Fitting a nanobody to ferrous iron transport protein A

How does a binder grip a small hydrophobic patch ringed by polar side chains and exposed backbone? It has to cover the greasy groups while finding partners for the polar atoms that it cuts off from water. That was the problem posed by this site on ferrous iron transport protein A from Eubacteriales. The structures and binding effects I describe were all computed, and none was measured.

The target sequence: MQTSLFSLNQLAIGQKAQIVNVEALGPLMPRMLDLGAINGTPIEALHRSPTGDPTAYFIRGTVIALRQEDAQKIVIQSFLP

The starting nanobody: QVQLVESGGGLVQAGGSLRLSCAASGSISDFLAMGWYRQAPGKQRELVAAIFSGGRIIYADSVKGRFTLSRDNAKNTVYLQMNSLKPEDTAVYYCNVLDDPQYWGQGTQVTVSS

Predicted complex (target, then binder):
Amino acid sequence: MQTSLFSLNQLAIGQKAQIVNVEALGPLMPRMLDLGAINGTPIEALHRSPTGDPTAYFIRGTVIALRQEDAQKIVIQSFLP
Amino acid sequence: QVQLVESGGGLVQAGGSLRLSCAASGSISDFLAMGWYRQAPGKQRELVAAIFSGGRIIYADSVKGRFTLSRDNAKNTVYLQMNSLKPEDTAVYYCNVLDDPQYWGQGTQVTVSS
Repeated sequence: MQTSLFSLNQLAIGQKAQIVNVEALGPLMPRMLDLGAINGTPIEALHRSPTGDPTAYFIRGTVIALRQEDAQKIVIQSFLP
Repeated sequence: QVQLVESGGGLVQAGGSLRLSCAASGSISDFLAMGWYRQAPGKQRELVAAIFSGGRIIYADSVKGRFTLSRDNAKNTVYLQMNSLKPEDTAVYYCNVLDDPQYWGQGTQVTVSS
């Protein structure tokens, strides 16, 4: 079982992970917490825009777009089915 | 570019204590997480403890109450105080900084004899 931490922007399209920490988001942090981006919450990378940024993520039944500068501040860990 | 230097490992009897240190050289002003992993022979590397940029700390269940992670903000240094050591704590301990990219130390051996 993997237990390594990494940033959300490193999650490959089609892969899933669990949220671990969002403290580095600054002003975006309250919005992400309102969406339920708390420790243990699953998140999936869905697709990337044609220009390569932003990336669409699935979290708690909602699709959100995050630019790399924001996604790289979200700490995740592997979530293998 | 960041280089991590671990120290403090060694041989100790069960019930004893060790304090691991990890000093970071270079610039890590905006890290996401700093902490320690360990890998025992024949096992996968596992997270032991991590401190996040906002100060929250997490521990593996197997070490809660026995290990304490701390950080010296002025020195870019993290410490792992390991108390009540058990033979199953025997492993190579690796310092880690998550800051895109992720940085690893060379590892320090901790051996706990019964």

Numbering runs sequentially along each chain, not by an antibody scheme. At the outset, the target's Leu5 was surrounded by the binder's Leu47, Phe52 and Leu98, while its backbone made hydrogen bonds with binder Tyr37 and Gln102. Each variant was made from the best design so far, which I call the working design, and compared with it.

The first variant carried Gln102→Trp in CDR3, replacing one of those partners of the target's Leu5 backbone. Predicted binding was sharply reduced. No reliable bound arrangement emerged, but a rigid indole probably could not reproduce the hydrogen bond of a slender, flexible amide.

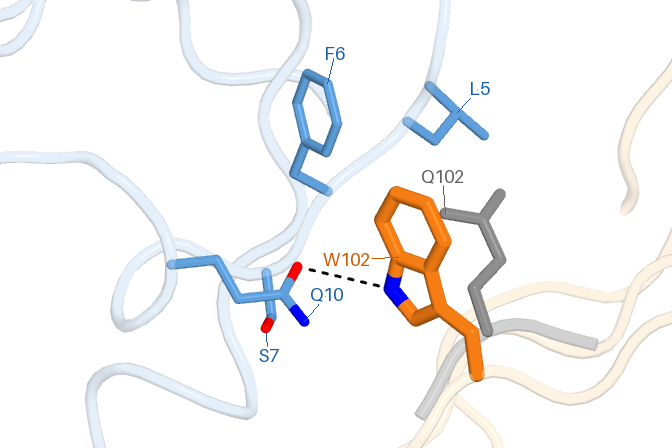
Gln102→Trp, with the old side chain in gray, the new one in orange, and target Leu5, Phe6, Ser7 and Gln10 in blue. Each close-up shows one of several predicted models, with close polar atoms joined by dashes; the discussion ignores those that don't recur across predictions.

Next came Leu98→Trp, at a CDR3 residue that lay against target Leu5, Phe6 and Val75. It was predicted to be very damaging. The nanobody could not be placed with confidence. Tryptophan is also hydrophobic, so the likelier difficulty was its size.

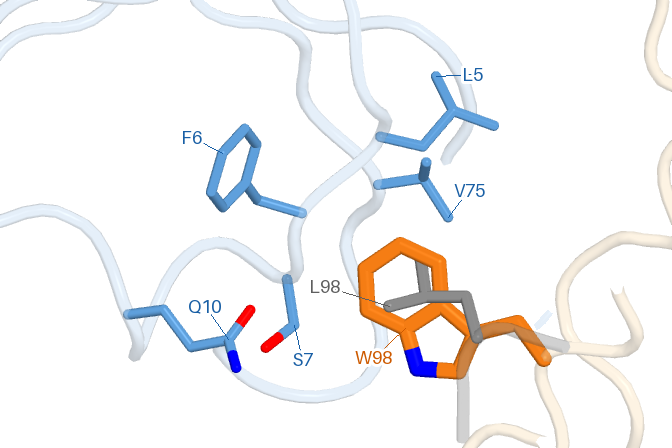
Leu98→Trp beside target Leu5, Phe6 and Val75.

Ala50→Tyr and Gly54→Tyr were tried together in CDR2, where the alanine grazed target Leu5 and the glycine backbone hydrogen-bonded to target Glu23. The modelled interface deteriorated severely, leaving no dependable pose. Either ring could have crowded a spot previously held by a tiny residue.

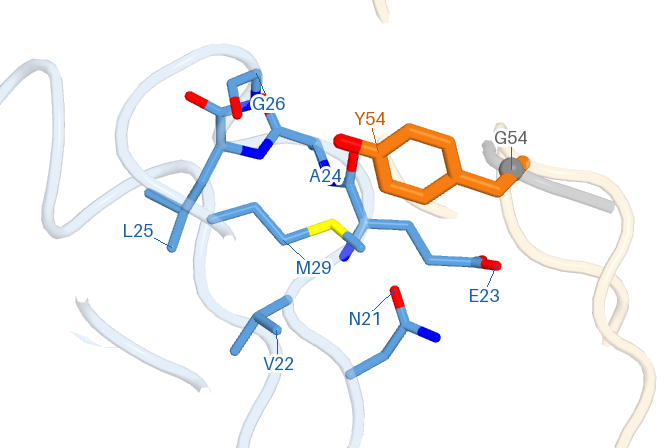
Gly54→Tyr, laid onto the earlier design's pose, near target Asn21, Glu23 and Ala24.

In CDR1, Leu32→Phe changed a side chain that rested on target Lys73 and Val75. This was predicted to destabilize the complex greatly. With the bound geometry uncertain, I can only suggest that a flat ring fitted there less well than branched leucine.

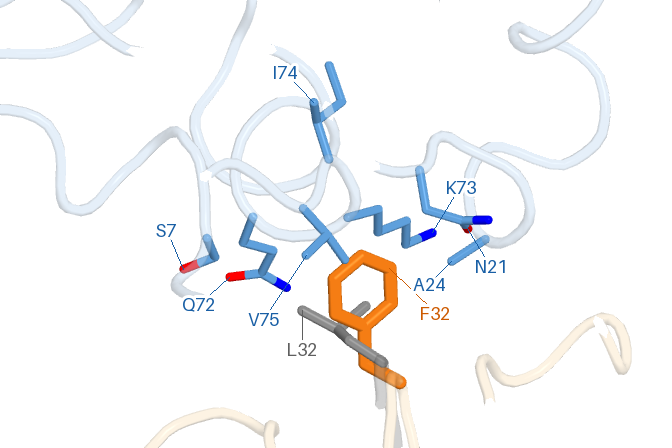
Leu32→Phe, superimposed on the earlier design's pose, with target Gln72, Lys73 and Val75.

Gln102→Phe returned to the glutamine that bonded to the target's Leu5 backbone. Predicted binding fell steeply, and no pose could be trusted. A phenyl ring cannot make that hydrogen bond, so both aromatic replacements pointed to the value of the amide.

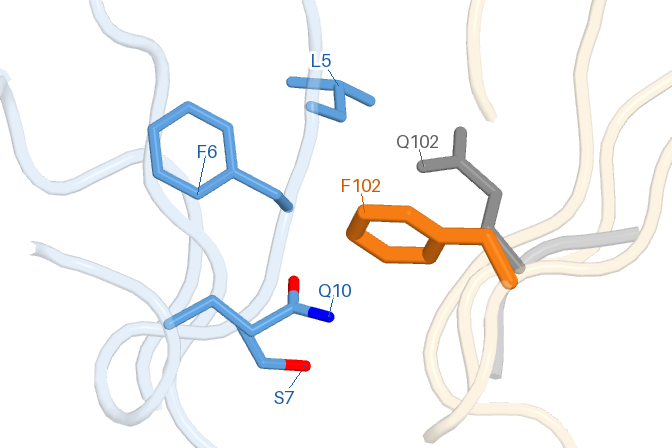
Gln102→Phe near target Leu5, Phe6, Ser7 and Gln10.

Another variant combined Ala50→Asp, at the edge of target Leu5, with Leu98→Trp, at the contact with target Leu5, Phe6 and Val75. The pair was predicted to be highly damaging, and its placement was unresolved. A charge beside leucine might be costly, but the tryptophan alone had already been enough for such a loss.

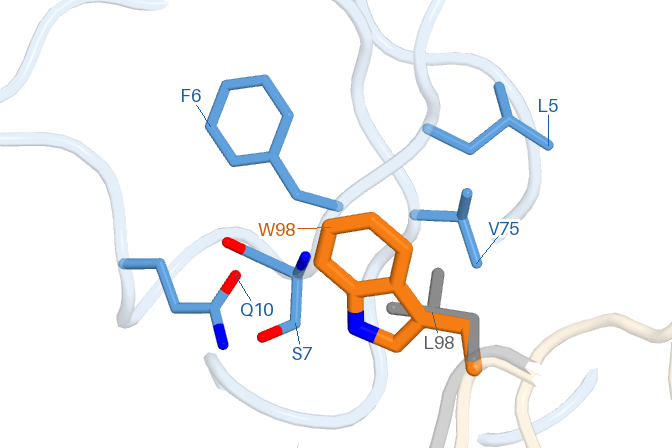
Leu98→Trp, overlaid on the earlier design's pose, with target Leu5, Phe6 and Val75.

Gly54→Tyr was then paired with Arg56→Gln. The glycine had its backbone bond to target Glu23, while the arginine only brushed target Val20, Asn21, Glu23 and Asn39. Predicted binding was much reduced, with no credible complex to inspect. Tyr54 was a recurring suspect, though it had not been tested alone.

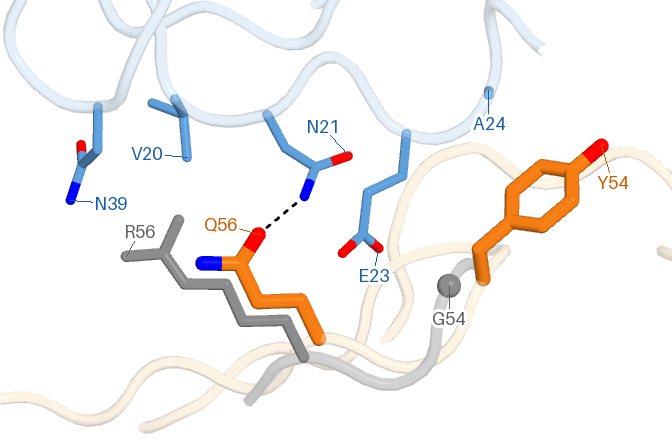
Gly54→Tyr and Arg56→Gln with target Val20, Asn21, Glu23 and Asn39.

Ala50→Phe changed only the alanine that skimmed target Leu5. The modelled interface deteriorated badly, and the nanobody found no well-defined position. Along with the earlier variants containing Tyr50 and Asp50, this suggested little room at that spot.

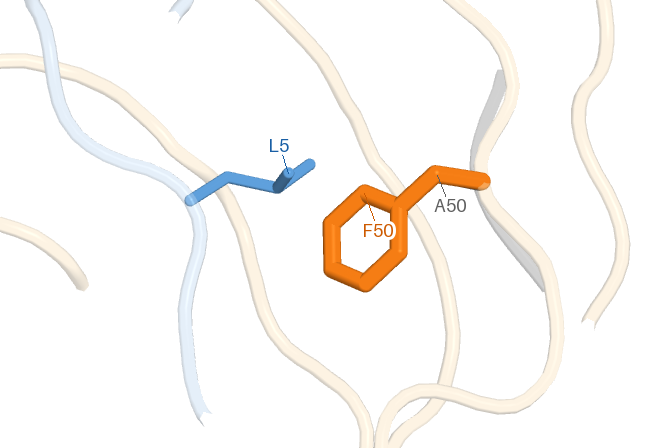
Ala50→Phe beside target Leu5.

Phe52→Tyr added a hydroxyl to a CDR2 ring that contacted target Leu5, Val20, Asn21 and Val75. It was predicted to destabilize the complex strongly. Its contacts could not be established, but the hydroxyl may have lacked space or a polar partner.

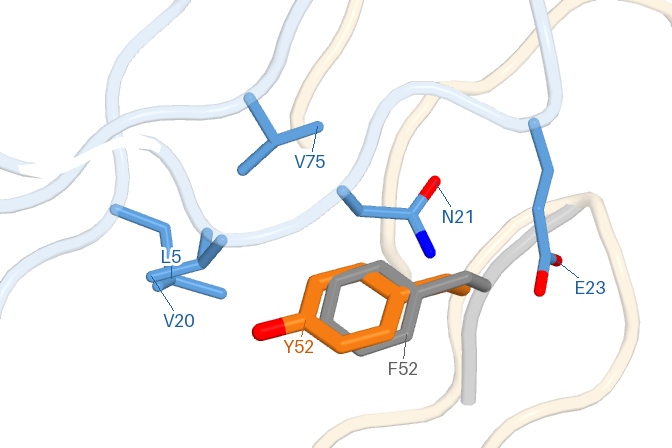
Phe52→Tyr among target Leu5, Val20, Asn21 and Val75.

With the starting sequence still the working design, Pro101→Glu altered a CDR3 residue that had no persistent contact with the target. Predicted binding improved, and the mutation was carried forward. The glutamate made no lasting contact either, so the contacts did not explain the gain. Removing proline's backbone constraint may have let the loop settle differently.

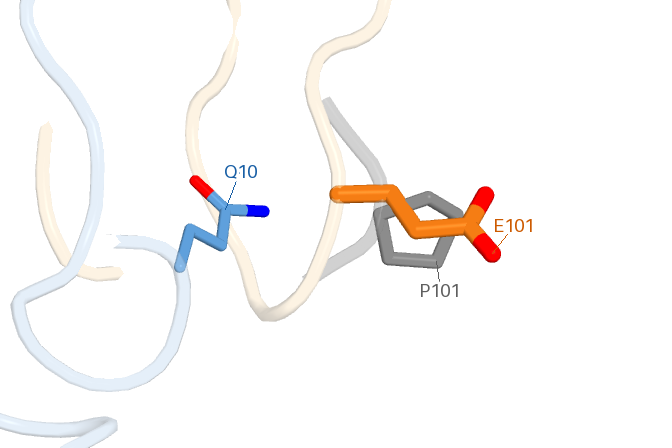
Pro101→Glu shown with target Gln10.

Phe52→Met and Gly54→His together replaced the ring lying on target Leu5, Val20, Asn21 and Val75 and the glycine bonded to target Glu23. The predicted effect was severely damaging, and no convincing pose remained. Methionine's flexibility or histidine's bulk could have been responsible.

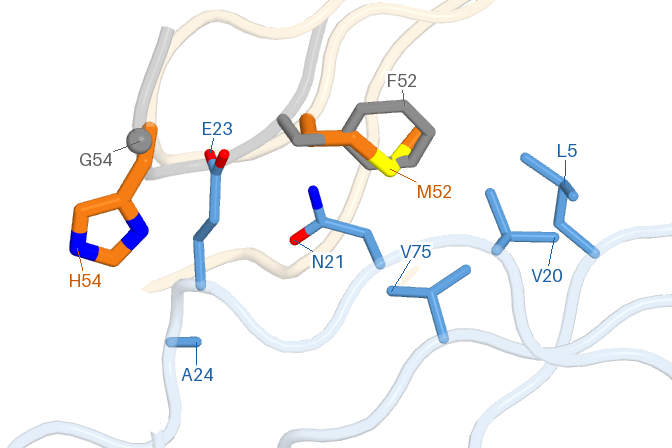
Phe52→Met and Gly54→His with target Leu5, Val20, Asn21 and Glu23.

Met34→Thr came with Ser53→Thr. The methionine, in CDR1, had no regular target contact, and the serine, in CDR2, lightly touched target Glu23 and Ala24. The modelled interface improved, and both mutations entered the working design. Thr53 now packed against Ala24, while Thr34 still made no steady contact. Binder Leu32 lost its contact with target Val75, and binder Arg56 lost a hydrogen bond that it had by then formed to the target's Val20 backbone. The extra methyl at position 53 plausibly suited the small, nonpolar alanine, but the two mutations were never separated.

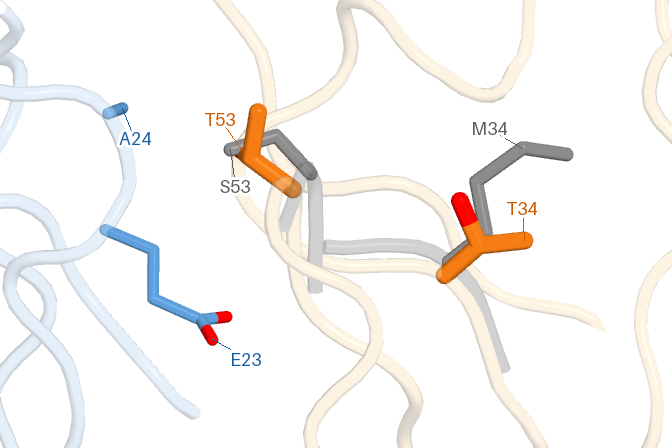
Ser53→Thr and Met34→Thr with target Glu23 and Ala24.

Phe52→Leu put an aliphatic side chain in place of the ring that touched target Leu5, Val20, Asn21 and Val75. It was predicted to stabilize the complex, and it was kept. Leucine itself reached only Val20 and Asn21, but its neighbours adjusted. The binder's Thr53 backbone gained a hydrogen bond to target Asn21, binder Arg56 regained its bond to the Val20 backbone, and binder Leu32 met Val75 again, although the bond from binder Gly54 to target Glu23 disappeared. The smaller residue probably let the loop seat itself better, giving up some direct packing for hydrogen bonds nearby.

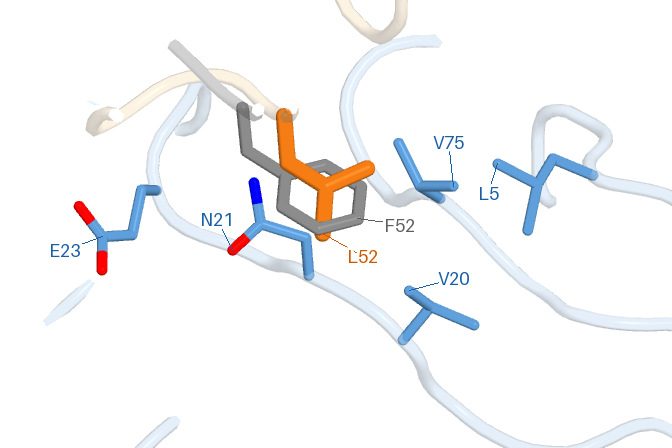
Phe52→Leu among target Leu5, Val20, Asn21 and Val75.

Arg56→Lys exchanged one positive residue for another, where arginine bonded to the target's Val20 backbone and leaned on its Asn39. Predicted binding was reduced, so arginine stayed. Lysine made only glancing contact with either residue. Apparently charge was not enough, and the reach and broad hydrogen-bonding edge of the guanidinium group mattered.

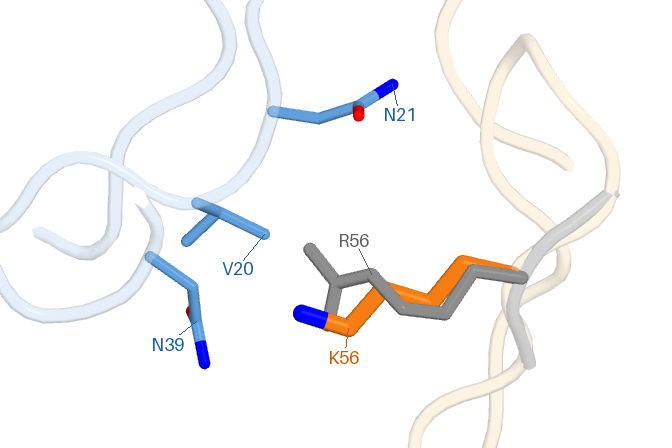
Arg56→Lys near target Val20, Asn21 and Asn39.

Leu52→Tyr introduced a ring where leucine sat against target Val20 and Asn21. The modelled interface deteriorated drastically, and the bound orientation became uncertain. Tyrosine had now fared poorly in two backgrounds, probably because it was too long or too polar here.

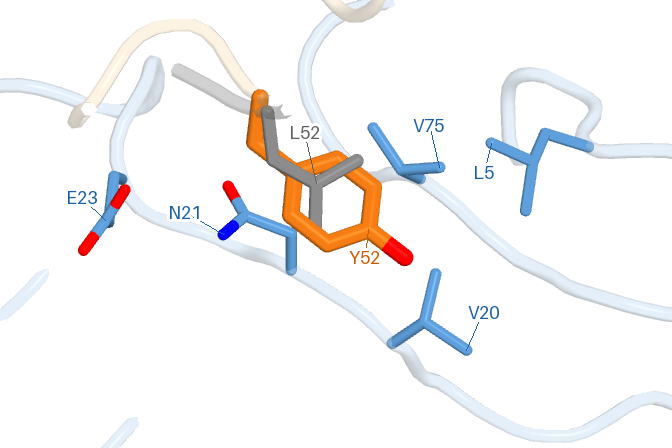
Leu52→Tyr with target Leu5, Val20, Asn21 and Val75.

Leu32→Val shortened the side chain touching target Lys73 and Val75. The mutation was predicted to be damaging and was left behind. Valine kept both contacts, and the binder's Asp100 backbone gained a hydrogen bond to target Asn9. However, binder Leu52, Arg56 and Ile58 lost their packing on target Val20, Asn39 and Leu5, respectively. Holding the same partners with a shorter side chain may have tilted the nanobody.

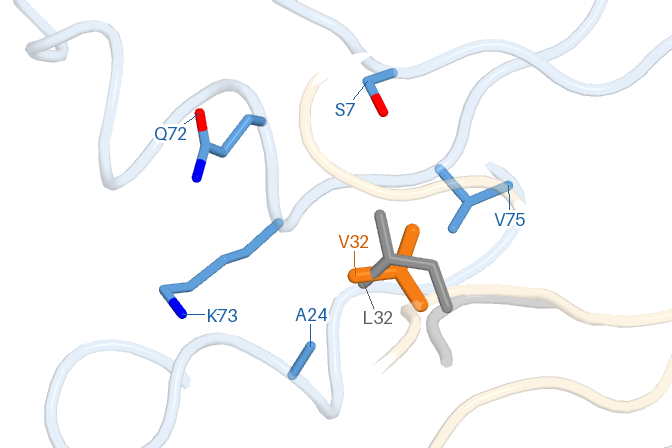
Leu32→Val beside target Gln72, Lys73 and Val75.

Ala33→Val enlarged a CDR1 residue that only just reached target Leu5. Predicted binding was essentially unchanged, and the working design kept alanine. Valine packed against target Leu5 and Val75, but binder Leu32 lost contact with Val75, and binder Ile58 and Leu98 with Leu5. The new contacts seem merely to have displaced existing ones.

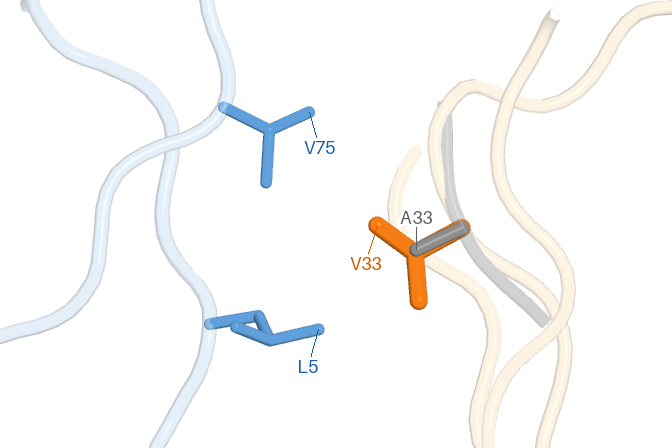
Ala33→Val with target Leu5 and Val75.

Leu52→Ile moved the branch point of the side chain resting on target Val20 and Asn21. This was predicted to destabilize the complex severely. Isoleucine retained only Asn21, binder Ile58 came away from target Leu5, and binder Arg56 traded its packing on target Asn39 for a hydrogen bond. Since the two residues are isomers, shape was the likely cause, with branching next to the backbone fitting poorly.

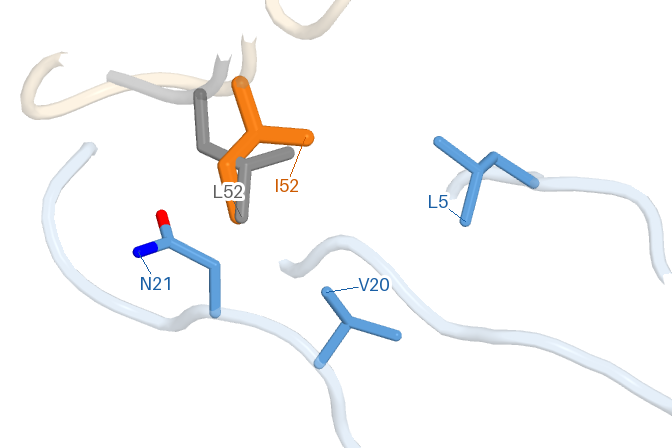
Leu52→Ile near target Leu5, Val20 and Asn21.

Gly54→Glu added an acidic side chain where glycine by now scarcely met target Glu23. Predicted binding was greatly reduced. The new glutamate hydrogen-bonded to target Asn21 and lay against Glu23, while binder Thr53 lost its backbone bond to Asn21 and its packing on target Glu23 and Ala24. Like charges may have repelled, but every variant that replaced this glycine did badly, which suggested a more general need for its small size or backbone freedom.

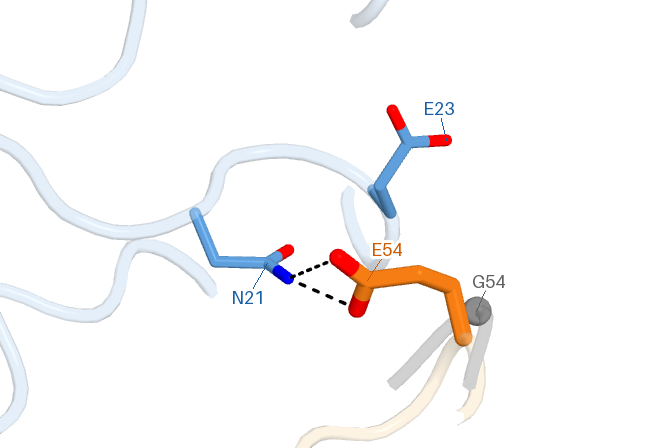
Gly54→Glu beside target Asn21 and Glu23.

The best design overall therefore carried Met34→Thr, Phe52→Leu, Ser53→Thr and Pro101→Glu. Its predicted binding was greatly improved over the start, although confidence in the modelled interface was only moderate.

Its sequence: QVQLVESGGGLVQAGGSLRLSCAASGSISDFLATGWYRQAPGKQRELVAAILTGGRIIYADSVKGRFTLSRDNAKNTVYLQMNSLKPEDTAVYYCNVLDDEQYWGQGTQVTVSS

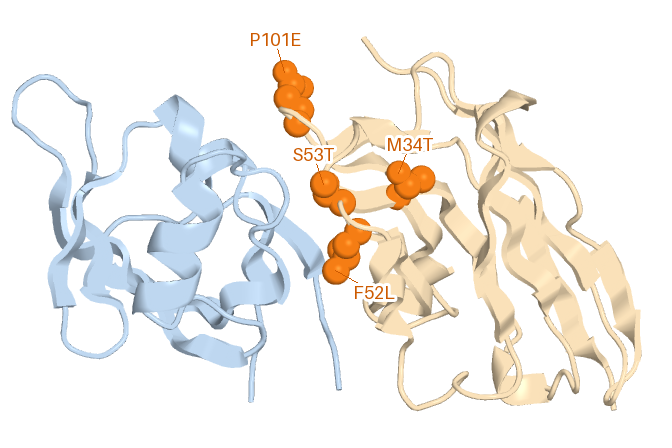
The whole final complex, with the target in pale blue, the binder in pale orange, and the side chains that differ from the start as orange spheres.

So what did this target want from a binder? The predictions favored an aliphatic cover for its Leu5, Phe6 and Val75, shared among binder Leu32, Leu47, Ile58 and Leu98, with binder Tyr37 and Gln102 hydrogen-bonding to the Leu5 backbone. Along the target's stretch from Val20 to Ala24, they favored a closely fitted CDR2: leucine at 52 for shape, glycine at 54 for room, and arginine at 56 to reach the target backbone. They also favored threonines at binder positions 34 and 53, tested only as a pair, and glutamate over proline at 101, for no reason visible in the contacts.

The predictions argued against aromatic rings at binder positions 32, 50, 98 and 102, against tyrosine at 52, and against the side chains tried at 54. Even the conservative choices of valine at 32, isoleucine at 52 and lysine at 56 were disfavored. What the models preferred were side chains that fitted their own place while letting their neighbours reach the target.